The target is CcmA, a protein from Paracoccaceae belonging to the bactofilins, a family of filament-forming bacterial proteins. The site is a stretch of strands and loops near the C-terminus of the sequence shown, and the binder is a 69-residue minibinder.

Target: MSNSSPAGKSVLASDLKITGDIVSKGSIEVMGEIDGSITADSVIVSHEGNVKGTIAAKTVDMRGSMNGKVDSGTLTLRSAAQVTAEVVYTTLSIESGAQVEGSFKIKKA

Starting binder: SYEQEVIFLENEEEFEEYLEYLEEQGFELERLSRRPEFKIYAAEKGDYLINVIWEEDEPPQVLIMRKPQ

Co-folded model of the target and the binder:
């Protein structure tokens, strides 16, 4: 029986593969593979996670792989991240070790 | 949210000069991209992380962050 006392956190386990659109008002942690779109308040893509498509969230913590588009407020690309994306952000940090290609455009406040 | 300062540079020459300046100041730099039309660096020293981004035909960006504890 899952405990739902945290504010709507969903964990997509490492052996899970989803094709489609995921919508949440809360947080999503991606440990598996997503081919499609994710819309949430907060997204964590774990180092084993792999997203192909679109992420739209207020915060994105990218530790794994991303290919496609990211629209976020705060985006952090961690040292193991592998990102090929068109990115629109308000605040961005990219740690040493990340591999990054694409385009990066800051949102006007 | 992070505290971040954003500086826009004028051109690729200023982008290269800024990288040299960061090295002179003791930052450890790493290029995070491979394609010639897109250059992105992470520069780290102490609690600071600086990203320097150049894209062909765009003003370069310098993003200065202090890492949270």
């Amino acid at each position: 029986m899952s405990n739902s006392s945290p504010a709507g956190k969903s964990v997509l386990a490492s052996d899970l593969k989803i094709t489609g659109d995921i919508v949440s008002k809360g947080s999503i942690e991606v440990m598996g593979e997503i081919d499609g779109s994710i819309t949430a308040d907060s997204v964590i893509v774990s180092h084993e996670g792999n997203v192909k498509g679109t992420i739209a969230a207020k915060t994105v913590d990218m530790r794994g792989s991303m290919n496609g588009k990211v629209d976020s407020g705060t985006l952090t690309l961690r040292s193991a991240a592998q990102v090929t994306a068109e990115v629109v952000y308000t605040t961005l940090s990219i740690e040493s070790g990340a591999q990054v290609e694409g385009s990066f455009k800051i949102k006007k406040a | 949210s992070y505290e971040q300062e954003v500086i826009f540079l004028e051109n690729e020459e200023e982008f290269e000069e800024y990288l040299e300046y960061l090295e002179e100041q003791g930052f450890e730099l790493e290029r995070l991209s491979r394609r010639p039309e897109f250059k992105i660096y992470a520069a780290e020293k102490g609690d600071y992380l600086i990203n320097v981004i150049w894209e062909e035909d765009e003003p370069p960006q310098v993003l200065i962050m202090r890492k949270p504890q």

All structures and binding outcomes here come from computation, and none has been measured. The site spans Tyr89 to Ile106. Residues numbered above 69 belong to the target, and all others named here belong to the binder. Each variant is made from the working design, the best so far, and compared with it.

Problem: Leu32 lies against Ile94 and Ala98 and shares a backbone hydrogen bond with Val100. Arg34's backbone bonds to Glu101, while Asn51 touches Ile94 and hydrogen-bonds to its backbone. What follows from L32F, R34K and N51F together?

Solution: The variant ranks worse and is dropped. Phe32 and Lys34 keep their backbone bonds. Phe51 touches Ser93 and Ile94, but its ring cannot replace the amide's hydrogen bond. That loss is a plausible cause, though the three changes are not separated.

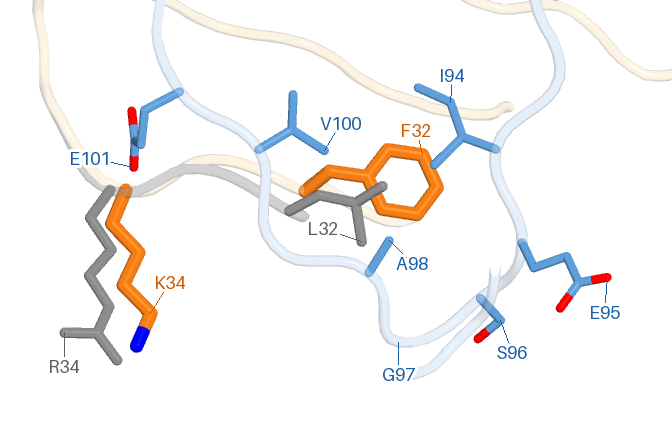
L32F and R34K near target Ile94, Val100 and Glu101, with old side chains gray, new ones orange and target residues blue. Each close-up shows one of several predicted models, with close polar atoms joined by dashes; the description keeps to bonds found in a majority of the models.

Problem: Beside Leu32, loop residue Ser33 only grazes Val100 and Glu101. Phe38, in strand 3, covers Val100, Glu101, Gly102 and Phe104. How does a variant with L32N, S33W and F38S fare?

Solution: It is predicted to bind far worse. Asn32 keeps only Ala98, losing the bond with Val100, and Trp33 and Ser38 scarcely reach the target. Withdrawing nonpolar side chains from a hydrophobic patch probably costs much of its burial.

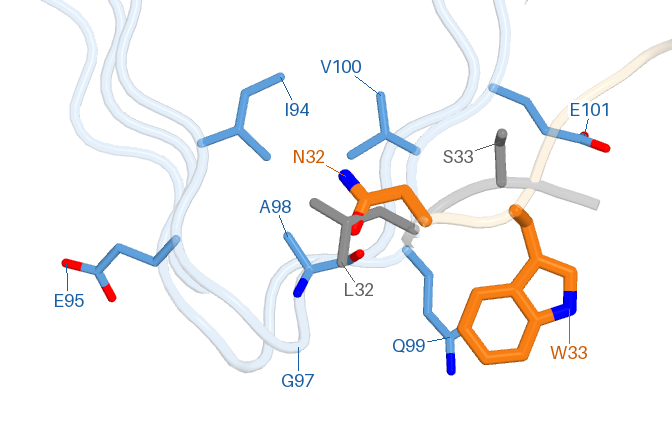
L32N and S33W near target Ile94, Ala98 and Val100.

Problem: What happens when F38L alone replaces the ring lying over Val100 to Gly102 and Phe104?

Solution: The modelled interaction gets stronger, and Leu38 enters the working design. It gives up Val100 but keeps the other partners, while Glu55 gains a salt bridge to Lys105. A smaller side chain that is still hydrophobic may let the surfaces settle together better.

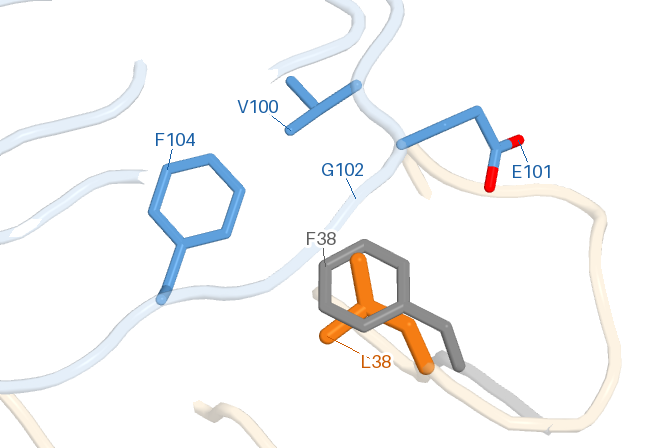
F38L beside target Val100, Glu101, Gly102 and Phe104.

Problem: Ile40 touches Ile94, Val100 and Phe104, and Glu44 hydrogen-bonds to Ser96. Glu55 touches Ser103, bonds to the Phe104 backbone and pairs with Lys105. What do I40T, E44M and E55K do?

Solution: This combination ranks worse. Thr40 touches only Val100, Met44 meets Ser96 without hydrogen bonds, and Lys55 trades the old contacts for a bond to the Gly102 backbone. A positive charge near Lys105 and a hydroxyl in the hydrophobic patch are both suspects.

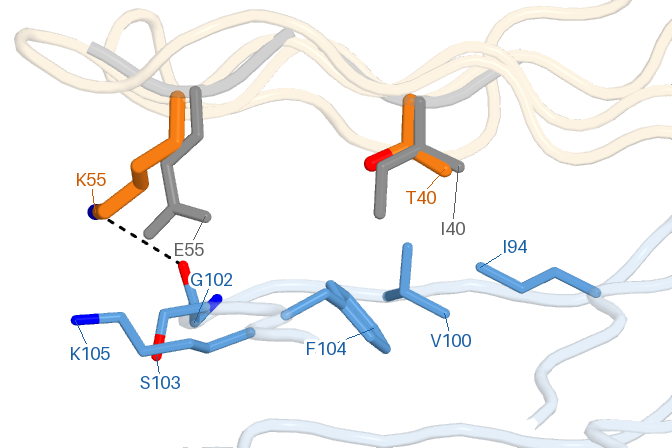
E55K and I40T with target Ile94, Val100, Phe104 and Lys105.

Problem: Asn51, in strand 4, hydrogen-bonds to the Ile94 backbone. What is the effect of N51L, a nonpolar replacement of similar size?

Solution: Predicted binding becomes far worse. Leu51 touches Leu92, Ser93 and Ile94, but the hydrogen bond is gone. Wider contact apparently cannot compensate for leaving a polar backbone group without its partner.

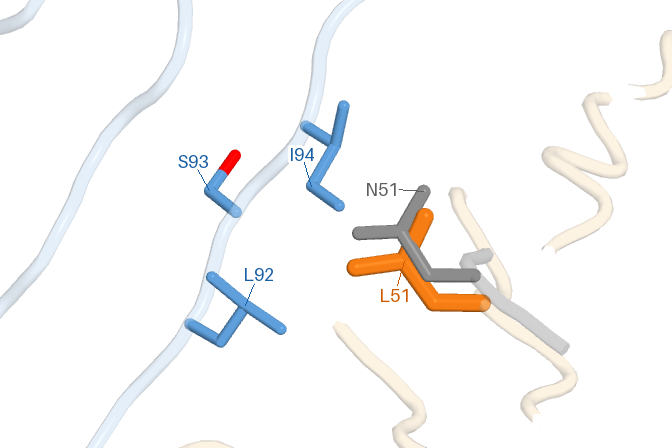
N51L beside target Leu92, Ser93 and Ile94.

Problem: Arg34 bonds to Glu101 through its backbone. How does R34K do by itself?

Solution: It ranks about the same, so Arg34 stays. Lysine keeps both the charge and the backbone bond, which suggests that this change was not what hurt the first variant.

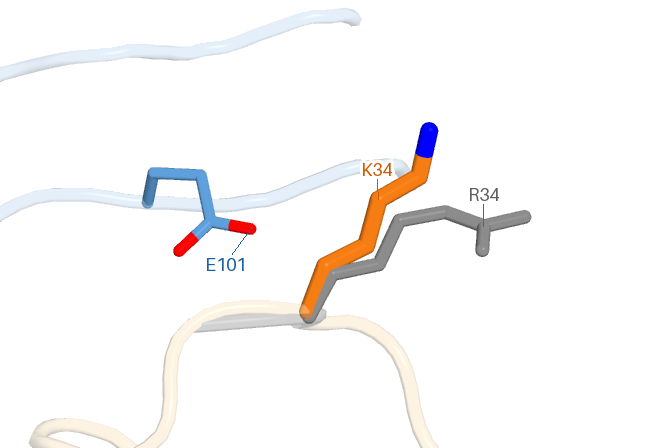
R34K beside target Glu101.

Problem: Ile40 reaches from strand 3 to Ile94, Val100 and Phe104. What comes of shortening it by one carbon with I40V?

Solution: The variant is predicted to bind better and becomes the working design. Val40 touches only Val100, which Ser33 now also rests against, and Leu38 leaves Gly102. The contacts do not readily explain the gain, though a compact nonpolar group may fit more easily.

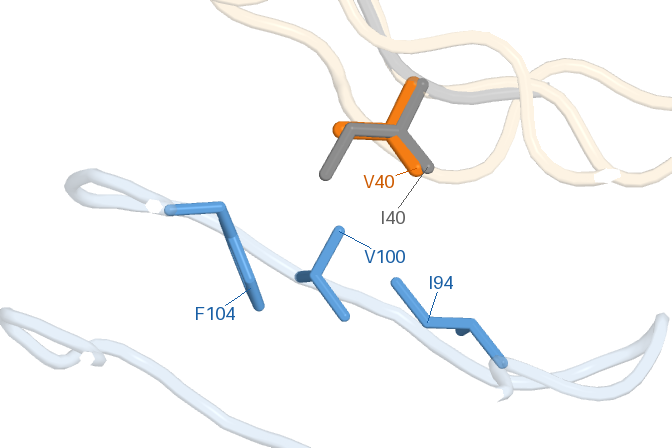
I40V with target Ile94, Val100 and Phe104.

Problem: With Val40 in place, Arg34 still makes its backbone bond to Glu101. What does R34K do in this setting?

Solution: The ranking is essentially unchanged, and the change is not kept. The bond persists, as expected for one made by the main chain.

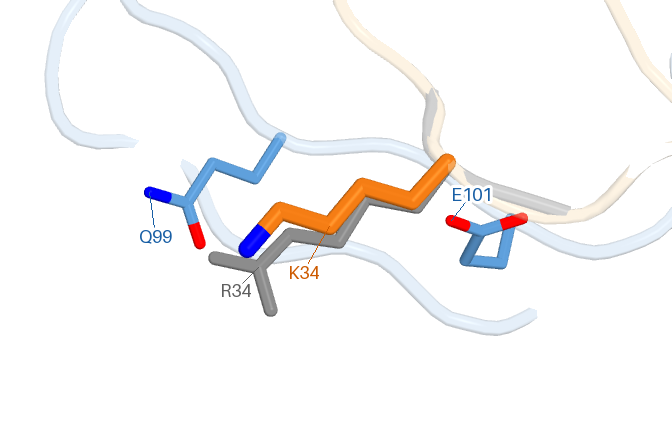
R34K near target Gln99 and Glu101.

Problem: Tyr2 now has no lasting target contact. Gln4, in strand 1, touches Thr91 and hydrogen-bonds to the Leu92 backbone, and Ser33 rests on Val100. What about Y2Q, Q4K and S33H?

Solution: The modelled interaction gets much weaker. Gln2 stays out of contact, Lys4 keeps Thr91 but loses the Leu92 bond, and His33 only brushes Val100. Arg34's bond to Glu101 also disappears. The lost bonds may be responsible, but no single change can be blamed.

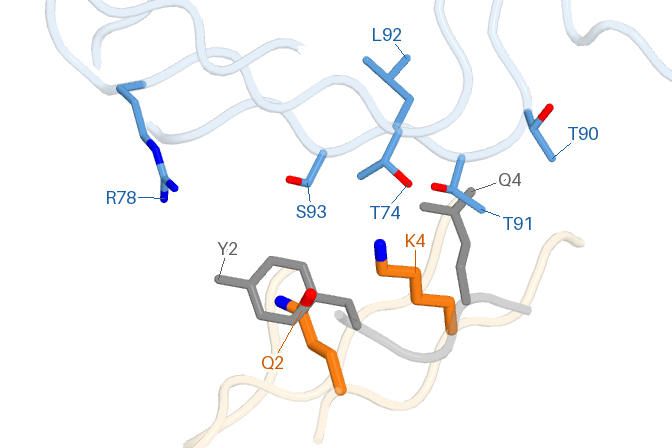
Q4K and Y2Q near target Thr90, Thr91, Leu92 and Ser93.

Problem: Loop residue Arg35 lies against Glu101 and bonds to it through its backbone. What does R35K bring?

Solution: There is no real difference in rank, and Arg35 remains. Lys35 reproduces both interactions, so the guanidinium group seems dispensable.

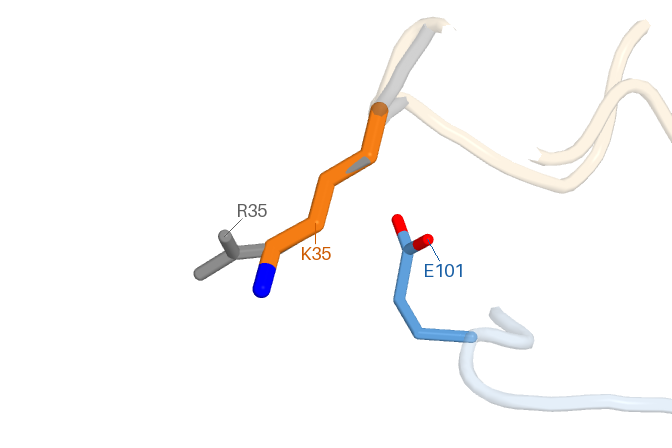
R35K beside target Glu101.

Problem: R35L removes the positive charge from that same neighbor of Glu101. How does it compare?

Solution: Predicted binding holds about level, and the working design stands. Leu35 keeps the contact and the backbone bond, implying that charge contributes little here.

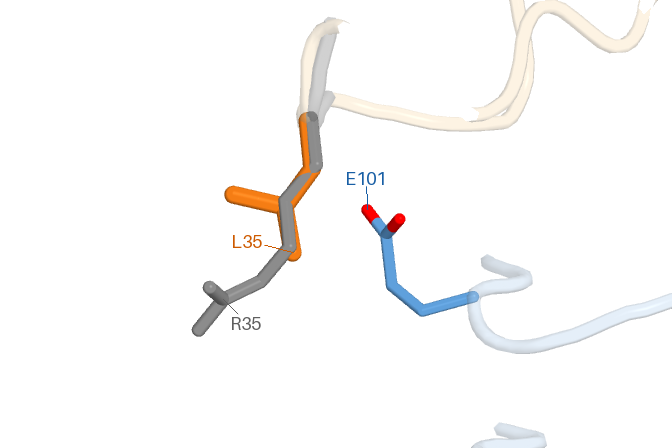
R35L beside target Glu101.

Problem: Ser33 sits against Val100. What results from S33N?

Solution: The variant ranks about the same and is set aside. Asn33 keeps Val100 and adds a hydrogen bond to Glu101. In a loop, such a bond may do little more than replace bonds to water.

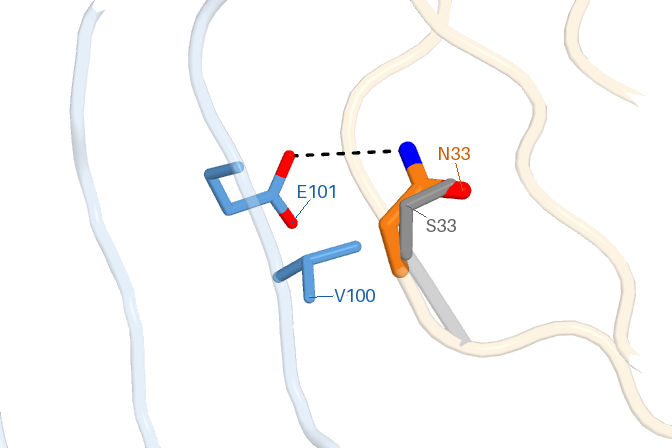
S33N with target Val100 and Glu101.

Problem: Val40 touches Val100, Glu44 bonds to Ser96, and Ile53 in strand 4 lightly skims Tyr89, Leu92 and Phe104. How do V40M, E44I and I53D fare?

Solution: They rank far worse. Met40 reaches Ile94, Val100 and Phe104, while Ile44 and Asp53 hardly meet the target, and Gln61 loses its bond to the Phe104 backbone. A carboxylate among nonpolar residues is a likely penalty, and methionine may crowd the patch.

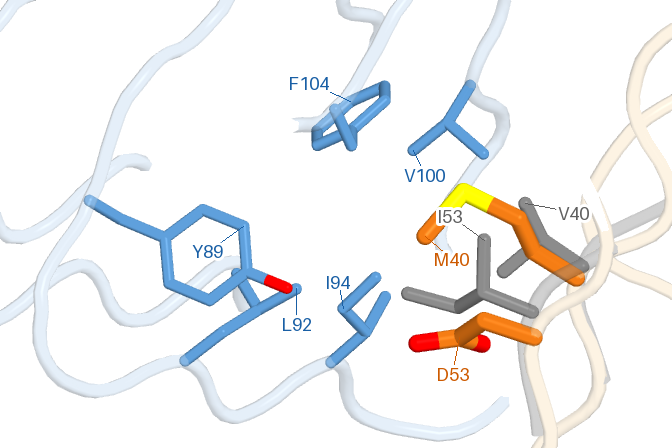
V40M and I53D with target Tyr89, Leu92, Ile94, Val100 and Phe104.

Problem: Val6 touches Ile106, Ala42 touches Ser96, and Glu58 forms a salt bridge with Lys105. What happens with V6F, A42V and E58Y?

Solution: The modelled interaction gets stronger, and all three changes are carried forward. Phe6 and Val42 keep their partners, while Tyr58 lies along Lys105 and hydrogen-bonds to the Ile106 backbone. Glu44's bonds to Ser96 give way to one from Glu30. Larger side chains may bury more surface at both ends of the site, but the credit cannot be divided.

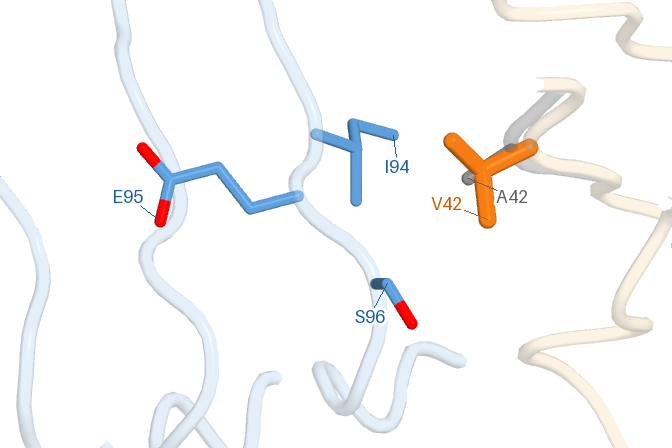
A42V near target Ile94, Glu95 and Ser96.

Problem: Pro36 sits in a loop with no persistent target contact. What does P36E do?

Solution: The rank hardly moves, and proline stays. Glu36 also stays clear of the target, which probably explains the indifference.

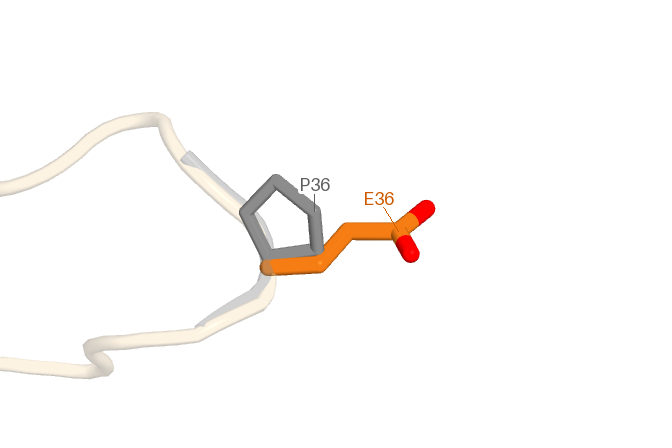
P36E, with no target residue near enough to be drawn.

Problem: Asn51 still touches Ile94 and bonds to its backbone. How does N51L fare in the current working design?

Solution: It is again predicted to bind far worse. Leucine spreads over Leu92, Ser93 and Ile94 without the hydrogen bond. The same result in two backgrounds supports a real role for that bond in the model.

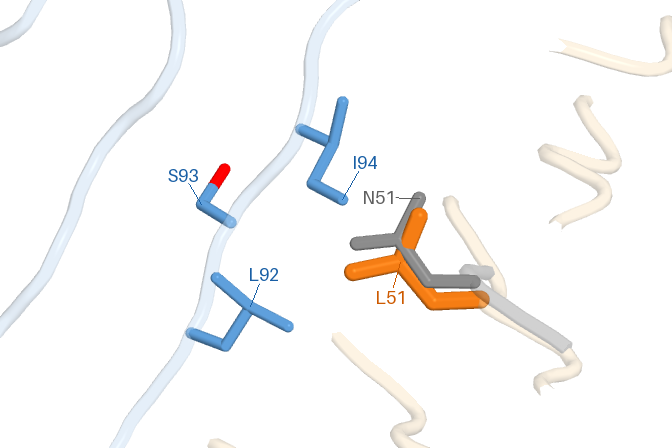
N51L against target Leu92, Ser93 and Ile94.

Problem: Arg34 and Arg35 make backbone bonds to Glu101, and Asn51 bonds to the Ile94 backbone. What follows from R34I, R35T and N51Y?

Solution: The variant ranks far worse, and its placement on the target is too uncertain for contacts to be read. Losing Asn51 fits the earlier results, though the loop changes may contribute.

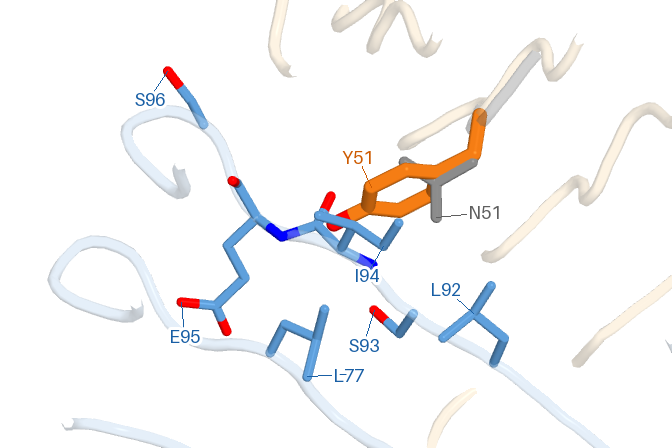
N51Y near target Leu92, Ser93 and Ile94, with the variant laid onto the earlier design's pose.

The best design overall carries V6F, F38L, I40V, A42V and E58Y. It ranks far better than the start, and its interface is predicted with confidence.

Final binder: SYEQEFIFLENEEEFEEYLEYLEEQGFELERLSRRPELKVYVAEKGDYLINVIWEEDYPPQVLIMRKPQ

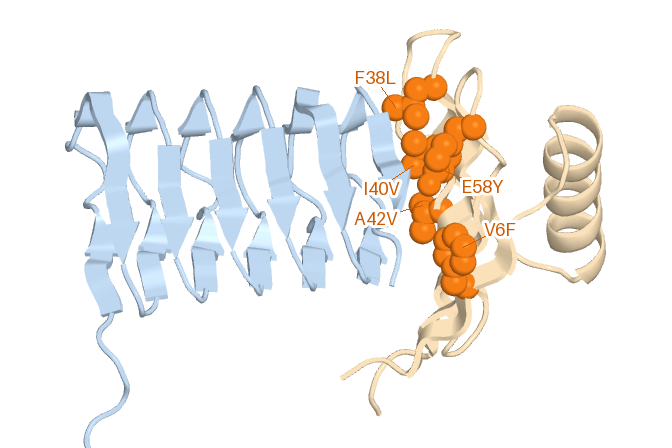
The final complex, with the target pale blue, the binder pale orange and side chains that differ from the start as orange spheres.

The predictions favor a binder that supplies hydrogen-bond partners to this target's backbone. Asn51, bonding to Ile94, has the clearest support. Gln4 at Leu92, and Glu55 and Gln61 at Phe104, play similar roles, though none is tested alone. The patch of Ile94, Val100 and Phe104 suits moderate aliphatic side chains: Leu32, Leu38, Val40 and Ile53. At the ends of the site, Phe6 and Tyr58 near Ile106 and Val42 at Ser96 are favored as a group. Positions 34 to 36 tolerate the single changes tried, with backbone bonds from 34 and 35 holding Glu101.

Above all, the predictions argue against a hydrophobic or aromatic replacement for Asn51. On the weaker evidence of combined changes, they also discourage polar or charged groups in the hydrophobic patch, bulky rings at position 33, and lysine at position 4 or 55.